The binder covers one face of a β-sheet, together with neighboring loops, on the ribosomal processing cysteine protease Prp from a Vulcanimicrobiota bacterium. On this surface, several arginines surround a patch of tyrosine, alanine and threonine side chains.

Target sequence: MLAVTLYCDARNRIAAIAARGHADFAERGQDIVCAGVSAILQAARLGLEEHAGVTLDVAQRPGSMTLRWPASVRDAEGVRAIVATAALAIEAIARRFPNHVQLHRRPISAKGGKRRGKTGIKLGKR

The starting design is an 88-residue minibinder: DLEILRKLLELHANSKDPEARRLGADALGEIIEDAKEPSEESRNEIKDAIYSLIDFAIILDPNAEEELDVSNEEIDKIADELLKELSQ

Predicted starting complex, target first:
Amino acid sequence: MLAVTLYCDARNRIAAIAARGHADFAERGQDIVCAGVSAILQAARLGLEEHAGVTLDVAQRPGSMTLRWPASVRDAEGVRAIVATAALAIEAIARRFPNHVQLHRRPISAKGGKRRGKTGIKLGKR
Amino acid sequence: DLEILRKLLELHANSKDPEARRLGADALGEIIEDAKEPSEESRNEIKDAIYSLIDFAIILDPNAEEELDVSNEEIDKIADELLKELSQ
């Protein structure tokens, strides 16, 4: 199972993307589902760094990857477009291969059990 | 048994990044609140909070691979223990 999570800040802007695990669709080097998700994430990283000029917090290890960008750039149209495109592409893969890829959307931990100003901008629960 | 969770929370709490410290505190608060009333939903929320600590921990300590390589089975065990220890 490859789990991809979109982390939203308190203003419901996507602030980070994290991927964990493996799709387990096929053996290493033959897993086109895992390769597809990985290519989308690398394209998003490249677009954020090279096209939108964002300095990312990046960590990548076997079986995990986290990209994070600062609040100052989260409203930029180029950043939103790159991230929205990656999310739509991963969602399409997850819909087709639900036993191998899941896409989640979560707040960065502003839940706290209490609600205040909860608006209807909630994507990808779980 | 809860050693992995303690290490994750300490990593966030000791970070020079105030966002990391806030994430750690909010995750702990969510875990405690959700553990009070066990259900399938609260179990999943606890697991999600632990996953968020892990997802961001690799940015905070790029060299702590072994300490941050937590399996899904280990997270399941941690969530089950938290529900057992903190529920009424």
């Amino acid at each position: 199972m490859l789990a991809v999570t979109l982390y939203c800040d308190a203003r419901n802007r996507i602030a980070a993307i994290a991927a964990r695990g493996h799709a387990d669709f096929a053996e290493r080097g033959q897993d086109i589902v895992c390769a597809g998700v990985s290519a989308i994430l690398q394209a998003a990283r490249l677009g954020l760094e090279e096209h939108a000029g964002v300095t990312l917090d990046v960590a990548q290890r076997p079986g995990s990857m986290t990209l994070r960008w600062p609040a100052s750039v989260r409203d930029a149209e180029g950043v939103r477009a790159i991230v929205a495109t990656a999310a739509l592409a991963i969602e399409a893969i997850a819909r087709r291969f639900p036993n191998h890829v899941q896409l989640h959307r979560r707040p960065i931990s502003a839940k706290g059990g209490k609600r205040r100003g909860k608006t209807g901008i909630k994507l990808g629960k779980r | 048994d809860l050693e992995i969770l303690r290490k994750l929370l300490e990593l966030h709490a000791n970070s020079k990044d105030p966002e990391a410290r806030r994430l750690g505190a909010d995750a702990l608060g969510e875990i405690i609140e959700d553990a009070k009333e066990p259900s399938e939903e609260s179990r999943n929320e606890i697991k999600d909070a632990i996953y968020s600590l892990i997802d961001f921990a690799i940015i905070l300590d790029p060299n702590a691979e072994e300490e941050l390589d937590v399996s899904n089975e280990e997270i399941d065990k941690i969530a089950d223990e938290l529900l057992k220890e903190l529920s009424q």

All structures here are predicted, and every verdict on binding is computed from them rather than measured.

Binder helix 3 lies across the sheet, with its D55 and F56 against target Y7 and T66, while helix 2 reaches target R74 and I108. Each variant mutates the working design, the best binder so far.

## Variant 1

Problem: What does D34V, replacing an acid on helix 2 with a small hydrophobic residue, do?

Solution: Predicted affinity holds steady, and the starting design stays. Neither side chain makes a lasting target contact. The binder shifts, bringing its I58 against target R61, to no evident benefit.

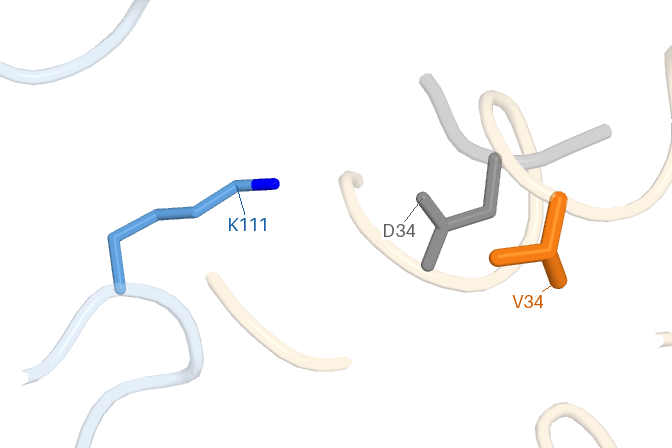
D34V near target K111, with the old side chain gray, the new one orange and target residues blue. The close-ups each come from a single predicted structure, whose polar contacts are dashed; a bond that most other predictions lack is treated as absent in the text.

## Variant 2

Problem: How does I58F, placing an aromatic ring on helix 3, fare?

Solution: Predicted affinity rises, and I58F enters the working design. The isoleucine rests on target A59, M65 and T66; in a shifted pose, the phenylalanine lies against target R61. An aromatic face pairs well with arginine's flat, charged group, which may explain the gain.

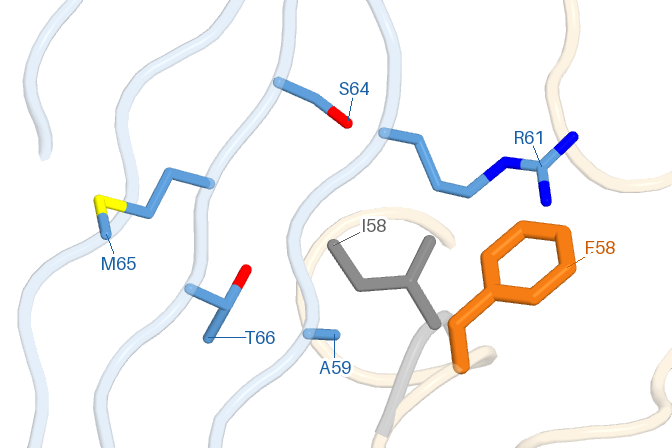
I58F with target A59, R61, M65 and T66.

## Variant 3

Problem: D26S+G29D removes one acid from helix 2 and adds another. What follows?

Solution: The calculation favors the pair, and both are carried forward. Binder D26 hydrogen-bonds to the backbone of target A110, whereas serine bonds to the backbones of target S109 and A110 and nestles against S109. Binder D29 only grazes target R115, where glycine had no stable partner. The pose moves, parting binder R22 from target S109 and binder F56 from target I108. Serine may fit this loop better, but neither mutation is tested alone.

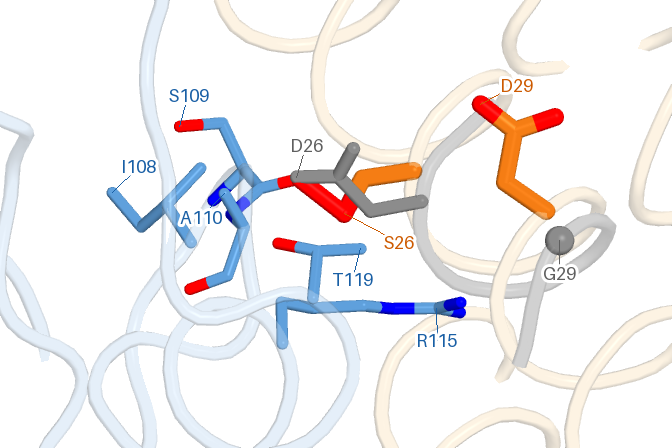
D26S+G29D with target S109, A110 and R115.

## Variant 4

Problem: What happens when E30R reverses a charge on helix 2?

Solution: The calculation has no real preference, so E30 stays. Its salt bridge to target R106 gives way to arginine contacts with target A110 and G112. Binder S52 leaves target R106, but binder D48 bridges to it, and binder D29 and D34 hydrogen-bond to the target's backbone. Gains plausibly offset losses.

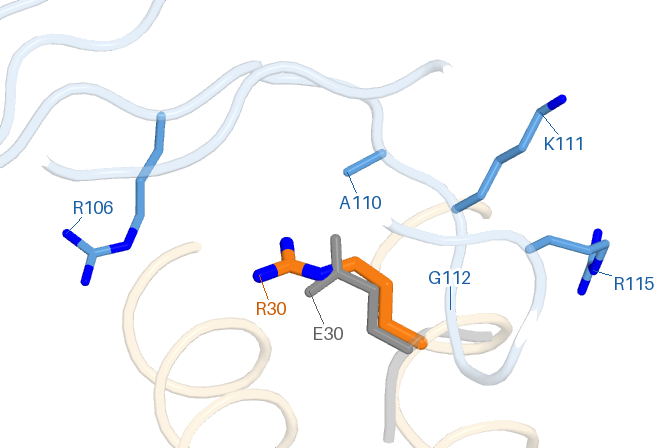
E30R with target R106, A110 and G112.

## Variant 5

Problem: Does L60Y, a larger side chain on helix 3, change the prediction?

Solution: Predicted affinity falls, and L60 is retained. Either residue merely brushes target R68, but the pose changes. Binder D17 and I59 lose target R68, I59 picks up target V58, and binder E19 switches its salt bridge from target R74 to R68. The cost seems to come from this rearrangement.

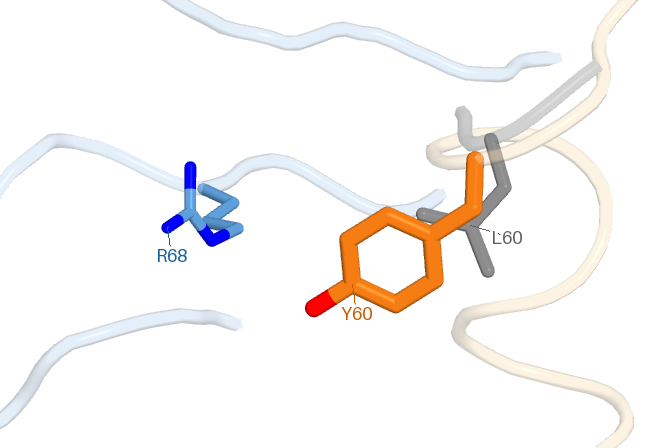
L60Y beside target R68.

## Variant 6

Problem: What comes of E41I+A49D, both on helix 3?

Solution: The pair is disfavored by the calculation and dropped. Binder position 41 has no steady partner either way. Binder D49 forms a salt bridge to target R106, which alanine hardly reached, but binder E30 loses its own bridge there, and binder I59 leaves target R68. The new acid may simply displace an existing partner, though E41I could also contribute.

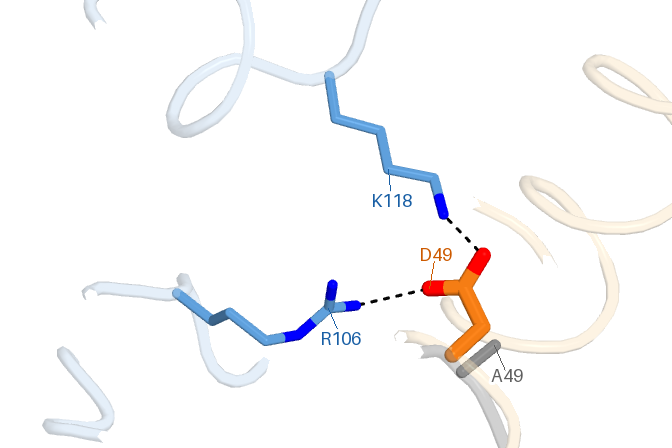
A49D with target R106 and K118.

## Variant 7

Problem: F56V exchanges a ring on helix 3 for a branched side chain. What is the result?

Solution: Predicted affinity falls sharply, so F56 remains. Its ring sits among target Y7, A16, T66 and R68, while valine reaches only target I108. The binder shifts, and its D17 and E19 lose their salt bridges to target R68 and R74. Valine is probably too small to fill the patch, and new hydrogen bonds elsewhere do not compensate.

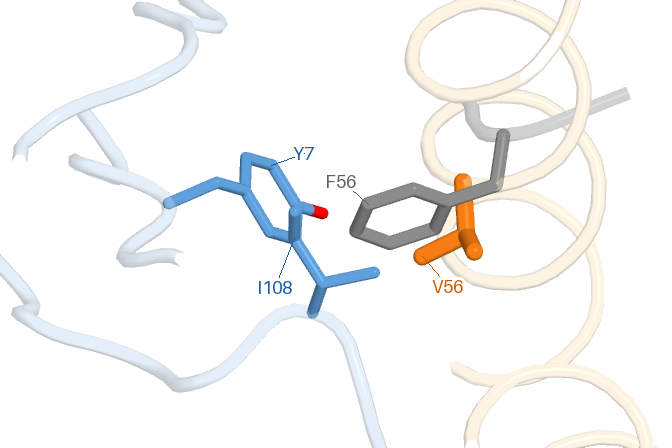
F56V with target Y7 and I108, the old binder laid onto the new pose.

## Variant 8

Problem: How does lysine behave on helix 2 in E30K?

Solution: The calculation disfavors it, and it is set aside. The salt bridge to target R106 disappears, and lysine finds no lasting partner. As with E30R, binder D48 takes up target R106 and binder S52 lets go. The missing loop contacts may explain why lysine does worse than arginine.

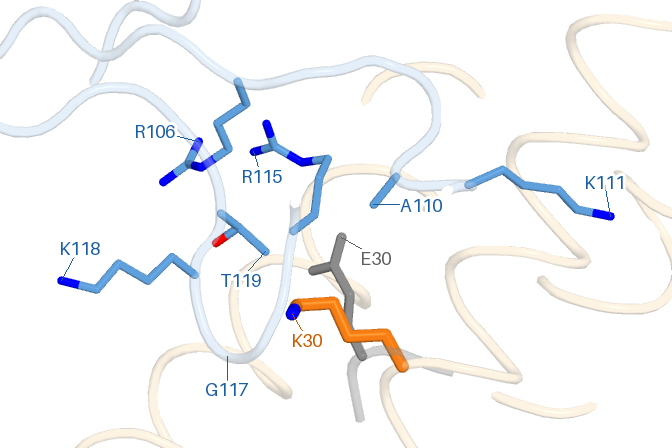
E30K with target R106, A110 and K111.

## Variant 9

Problem: What does L23Y, adding a ring and a hydroxyl to helix 2, do?

Solution: Predicted affinity drops, and leucine stays. Tyrosine keeps leucine's contact with target I108 and adds a hydrogen bond to target R106. However, the pose shifts, and binder S26 loses its bond to the backbone of target A110. The extra bulk may disturb the fit against the loop.

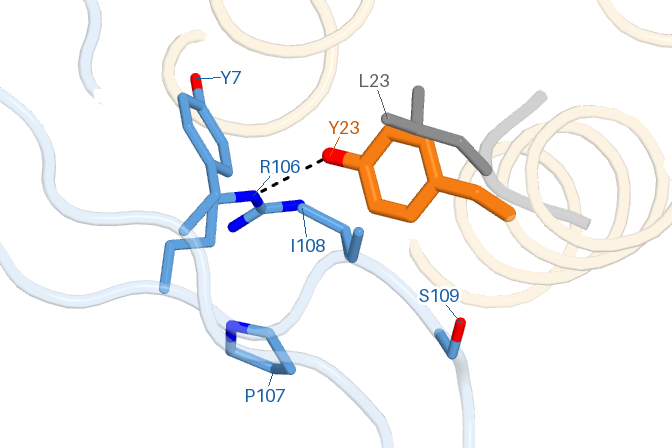
L23Y with target Y7, R106 and I108.

## Variant 10

Problem: E30Q keeps the side chain's shape but removes its charge. What is the effect?

Solution: Predicted affinity is about the same, leaving E30 in place. A hydrogen bond to target R106 replaces the salt bridge. Taken with E30R and E30K, this suggests that the position needs a target partner more than a negative charge.

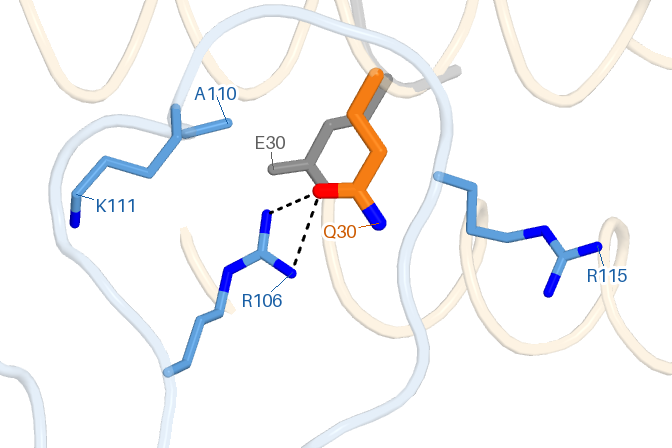
E30Q with target R106, A110, K111 and R115.

## Variant 11

Problem: What follows from E41D, shortening an acid on helix 3?

Solution: The calculation rates the two alike, and E41 stays. Glutamate has no stable contact and aspartate only skims target K122, so the position appears peripheral.

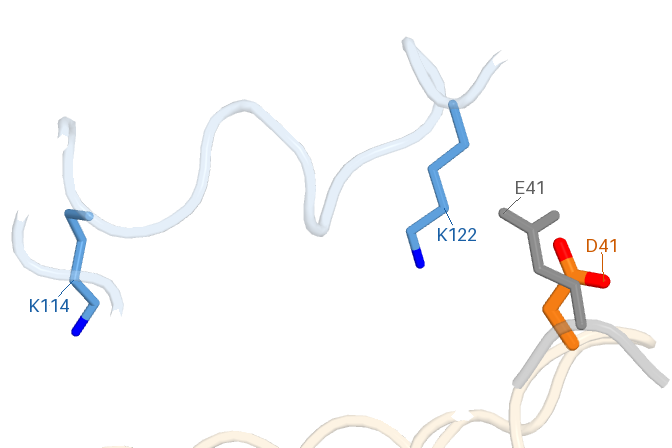
E41D with target K114 and K122.

## Variant 12

Problem: How does E33W, a large aromatic residue on helix 2, fare?

Solution: Predicted affinity hardly moves, and the mutation is not kept. Glutamate scarcely reaches target R115, while tryptophan lies against target K118 and T119. This lysine- and glycine-rich tail is probably flexible, so contact with it may be worth little.

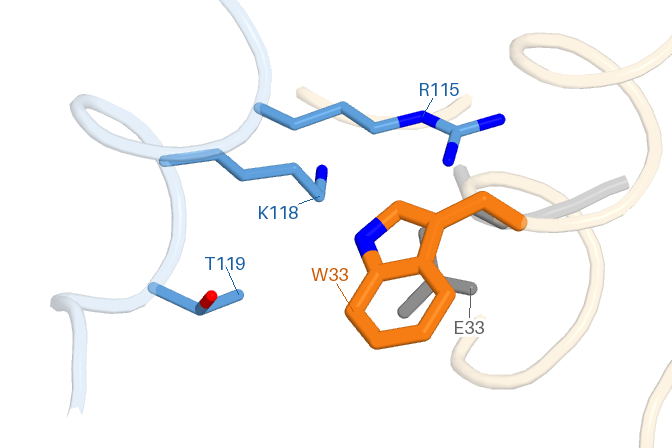
E33W with target R115, K118 and T119.

## Variant 13

Problem: E19Q+D55W replaces an acid on each of helices 2 and 3. What happens?

Solution: The pair is strongly disfavored by the calculation and discarded. In the working design, E19 bridges to target R74 and touches target I108. Binder D55 fits against target Y7 and A18, hydrogen-bonds to Y7 and, through a backbone bond, to target T66, and bridges to target R20. The variant cannot be placed reliably, so its contacts are unknown. Tryptophan may overcrowd this snug polar site, but the two effects cannot be separated.

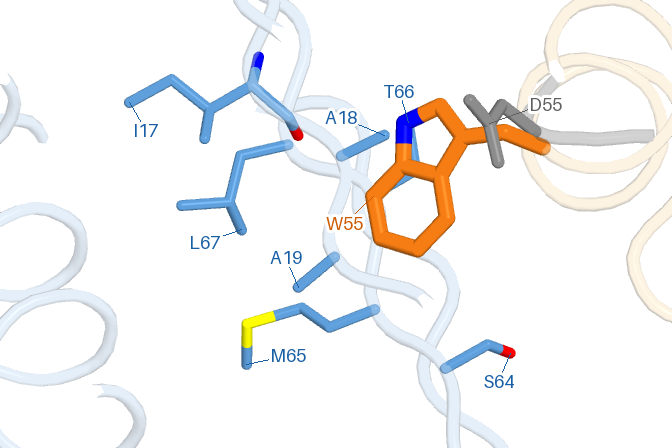
D55W with target A18, M65 and T66, the variant laid onto the earlier design's pose.

## Variant 14

Problem: What does the charge reversal R22D on helix 2 bring?

Solution: Predicted affinity rises, and R22D joins the working design. Arginine only brushes target S109, and aspartate meets target I108 and K111 just as lightly. Target R68 gains a salt bridge with binder E19 and loses binder I59. These contacts do not clearly explain the gain; a better charge match with the basic loop is one possibility.

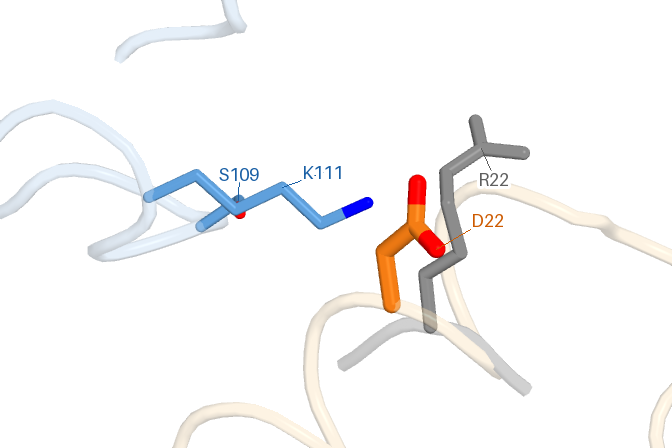
R22D with target S109 and K111.

## Variant 15

Problem: L23I+S26D swaps leucine for its isomer and restores the original aspartate. How does it compare?

Solution: Predicted affinity falls, so neither is adopted. Isoleucine still meets target I108. Aspartate hydrogen-bonds to target S109 and touches target A110, but lacks serine's bond to that residue's backbone. L23Y loses the same bond, which suggests it matters, although either mutation could be responsible here.

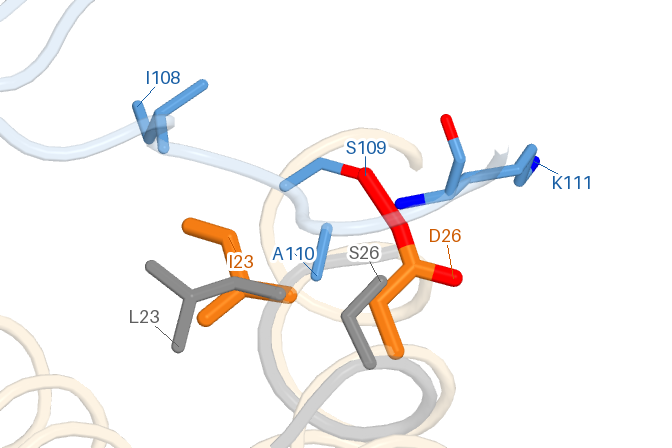
L23I+S26D with target I108, S109 and A110.

## Variant 16

Problem: What results from D17E+E45A, in a loop and helix 3 respectively?

Solution: Predicted affinity is essentially level, and the working design stands. The longer acid preserves the salt bridge to target R68, while alanine gives up only a glancing contact with target R116.

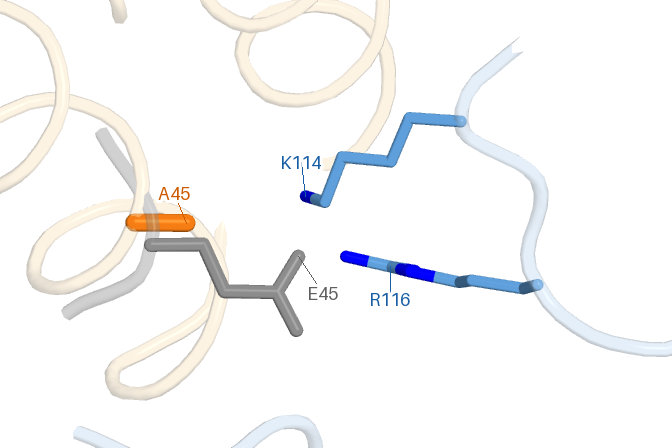
E45A with target K114 and R116.

## Variant 17

Problem: Y51R puts a positive charge on helix 3. What is the outcome?

Solution: It is neither favored nor disfavored by the calculation, and Y51 stays. Tyrosine leans on target R20, whereas arginine leans on target A3, apparently an even trade.

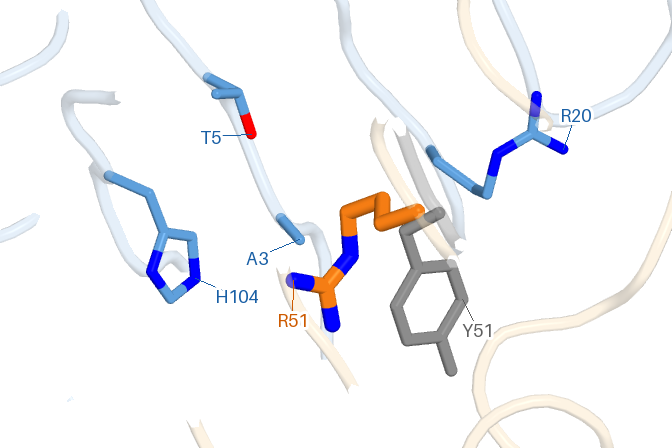
Y51R with target A3, T5, R20 and H104.

## What the target wants

The best design carries R22D+D26S+G29D+I58F. Its predicted affinity is far above that of the start, and its interface is modelled with confidence.

Final sequence: DLEILRKLLELHANSKDPEARDLGASALDEIIEDAKEPSEESRNEIKDAIYSLIDFAFILDPNAEEELDVSNEEIDKIADELLKELSQ

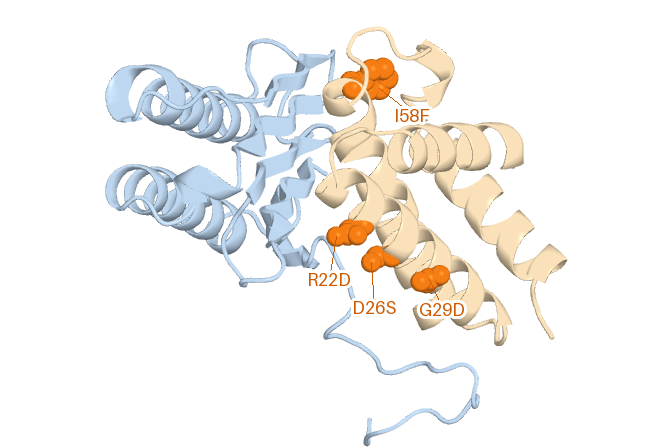
The final complex, with the target pale blue, the binder pale orange and side chains that differ from the start as orange spheres.

On binder helix 3, the predictions favor a large aromatic residue at 56, over target Y7, A16, T66 and R68, and another at 58, against target R61. They also support a small acid at 55 and glutamate at 19, although these are only tested together.

On helix 2, they favor leucine at 23 against target I108, aspartate over arginine at 22, and probably a small hydrogen-bond donor at 26 for the target's loop backbone. Position 30 does best with a side chain that engages the target, such as glutamate or glutamine at target R106. In the binder's loop, either acid at 17 suits target R68.

The predictions argue against shrinking binder F56, putting tyrosine at 23 or 60, placing lysine at 30, or introducing E19Q+D55W or E41I+A49D. Extra contacts with the far end of the target's tail bring no clear computed benefit.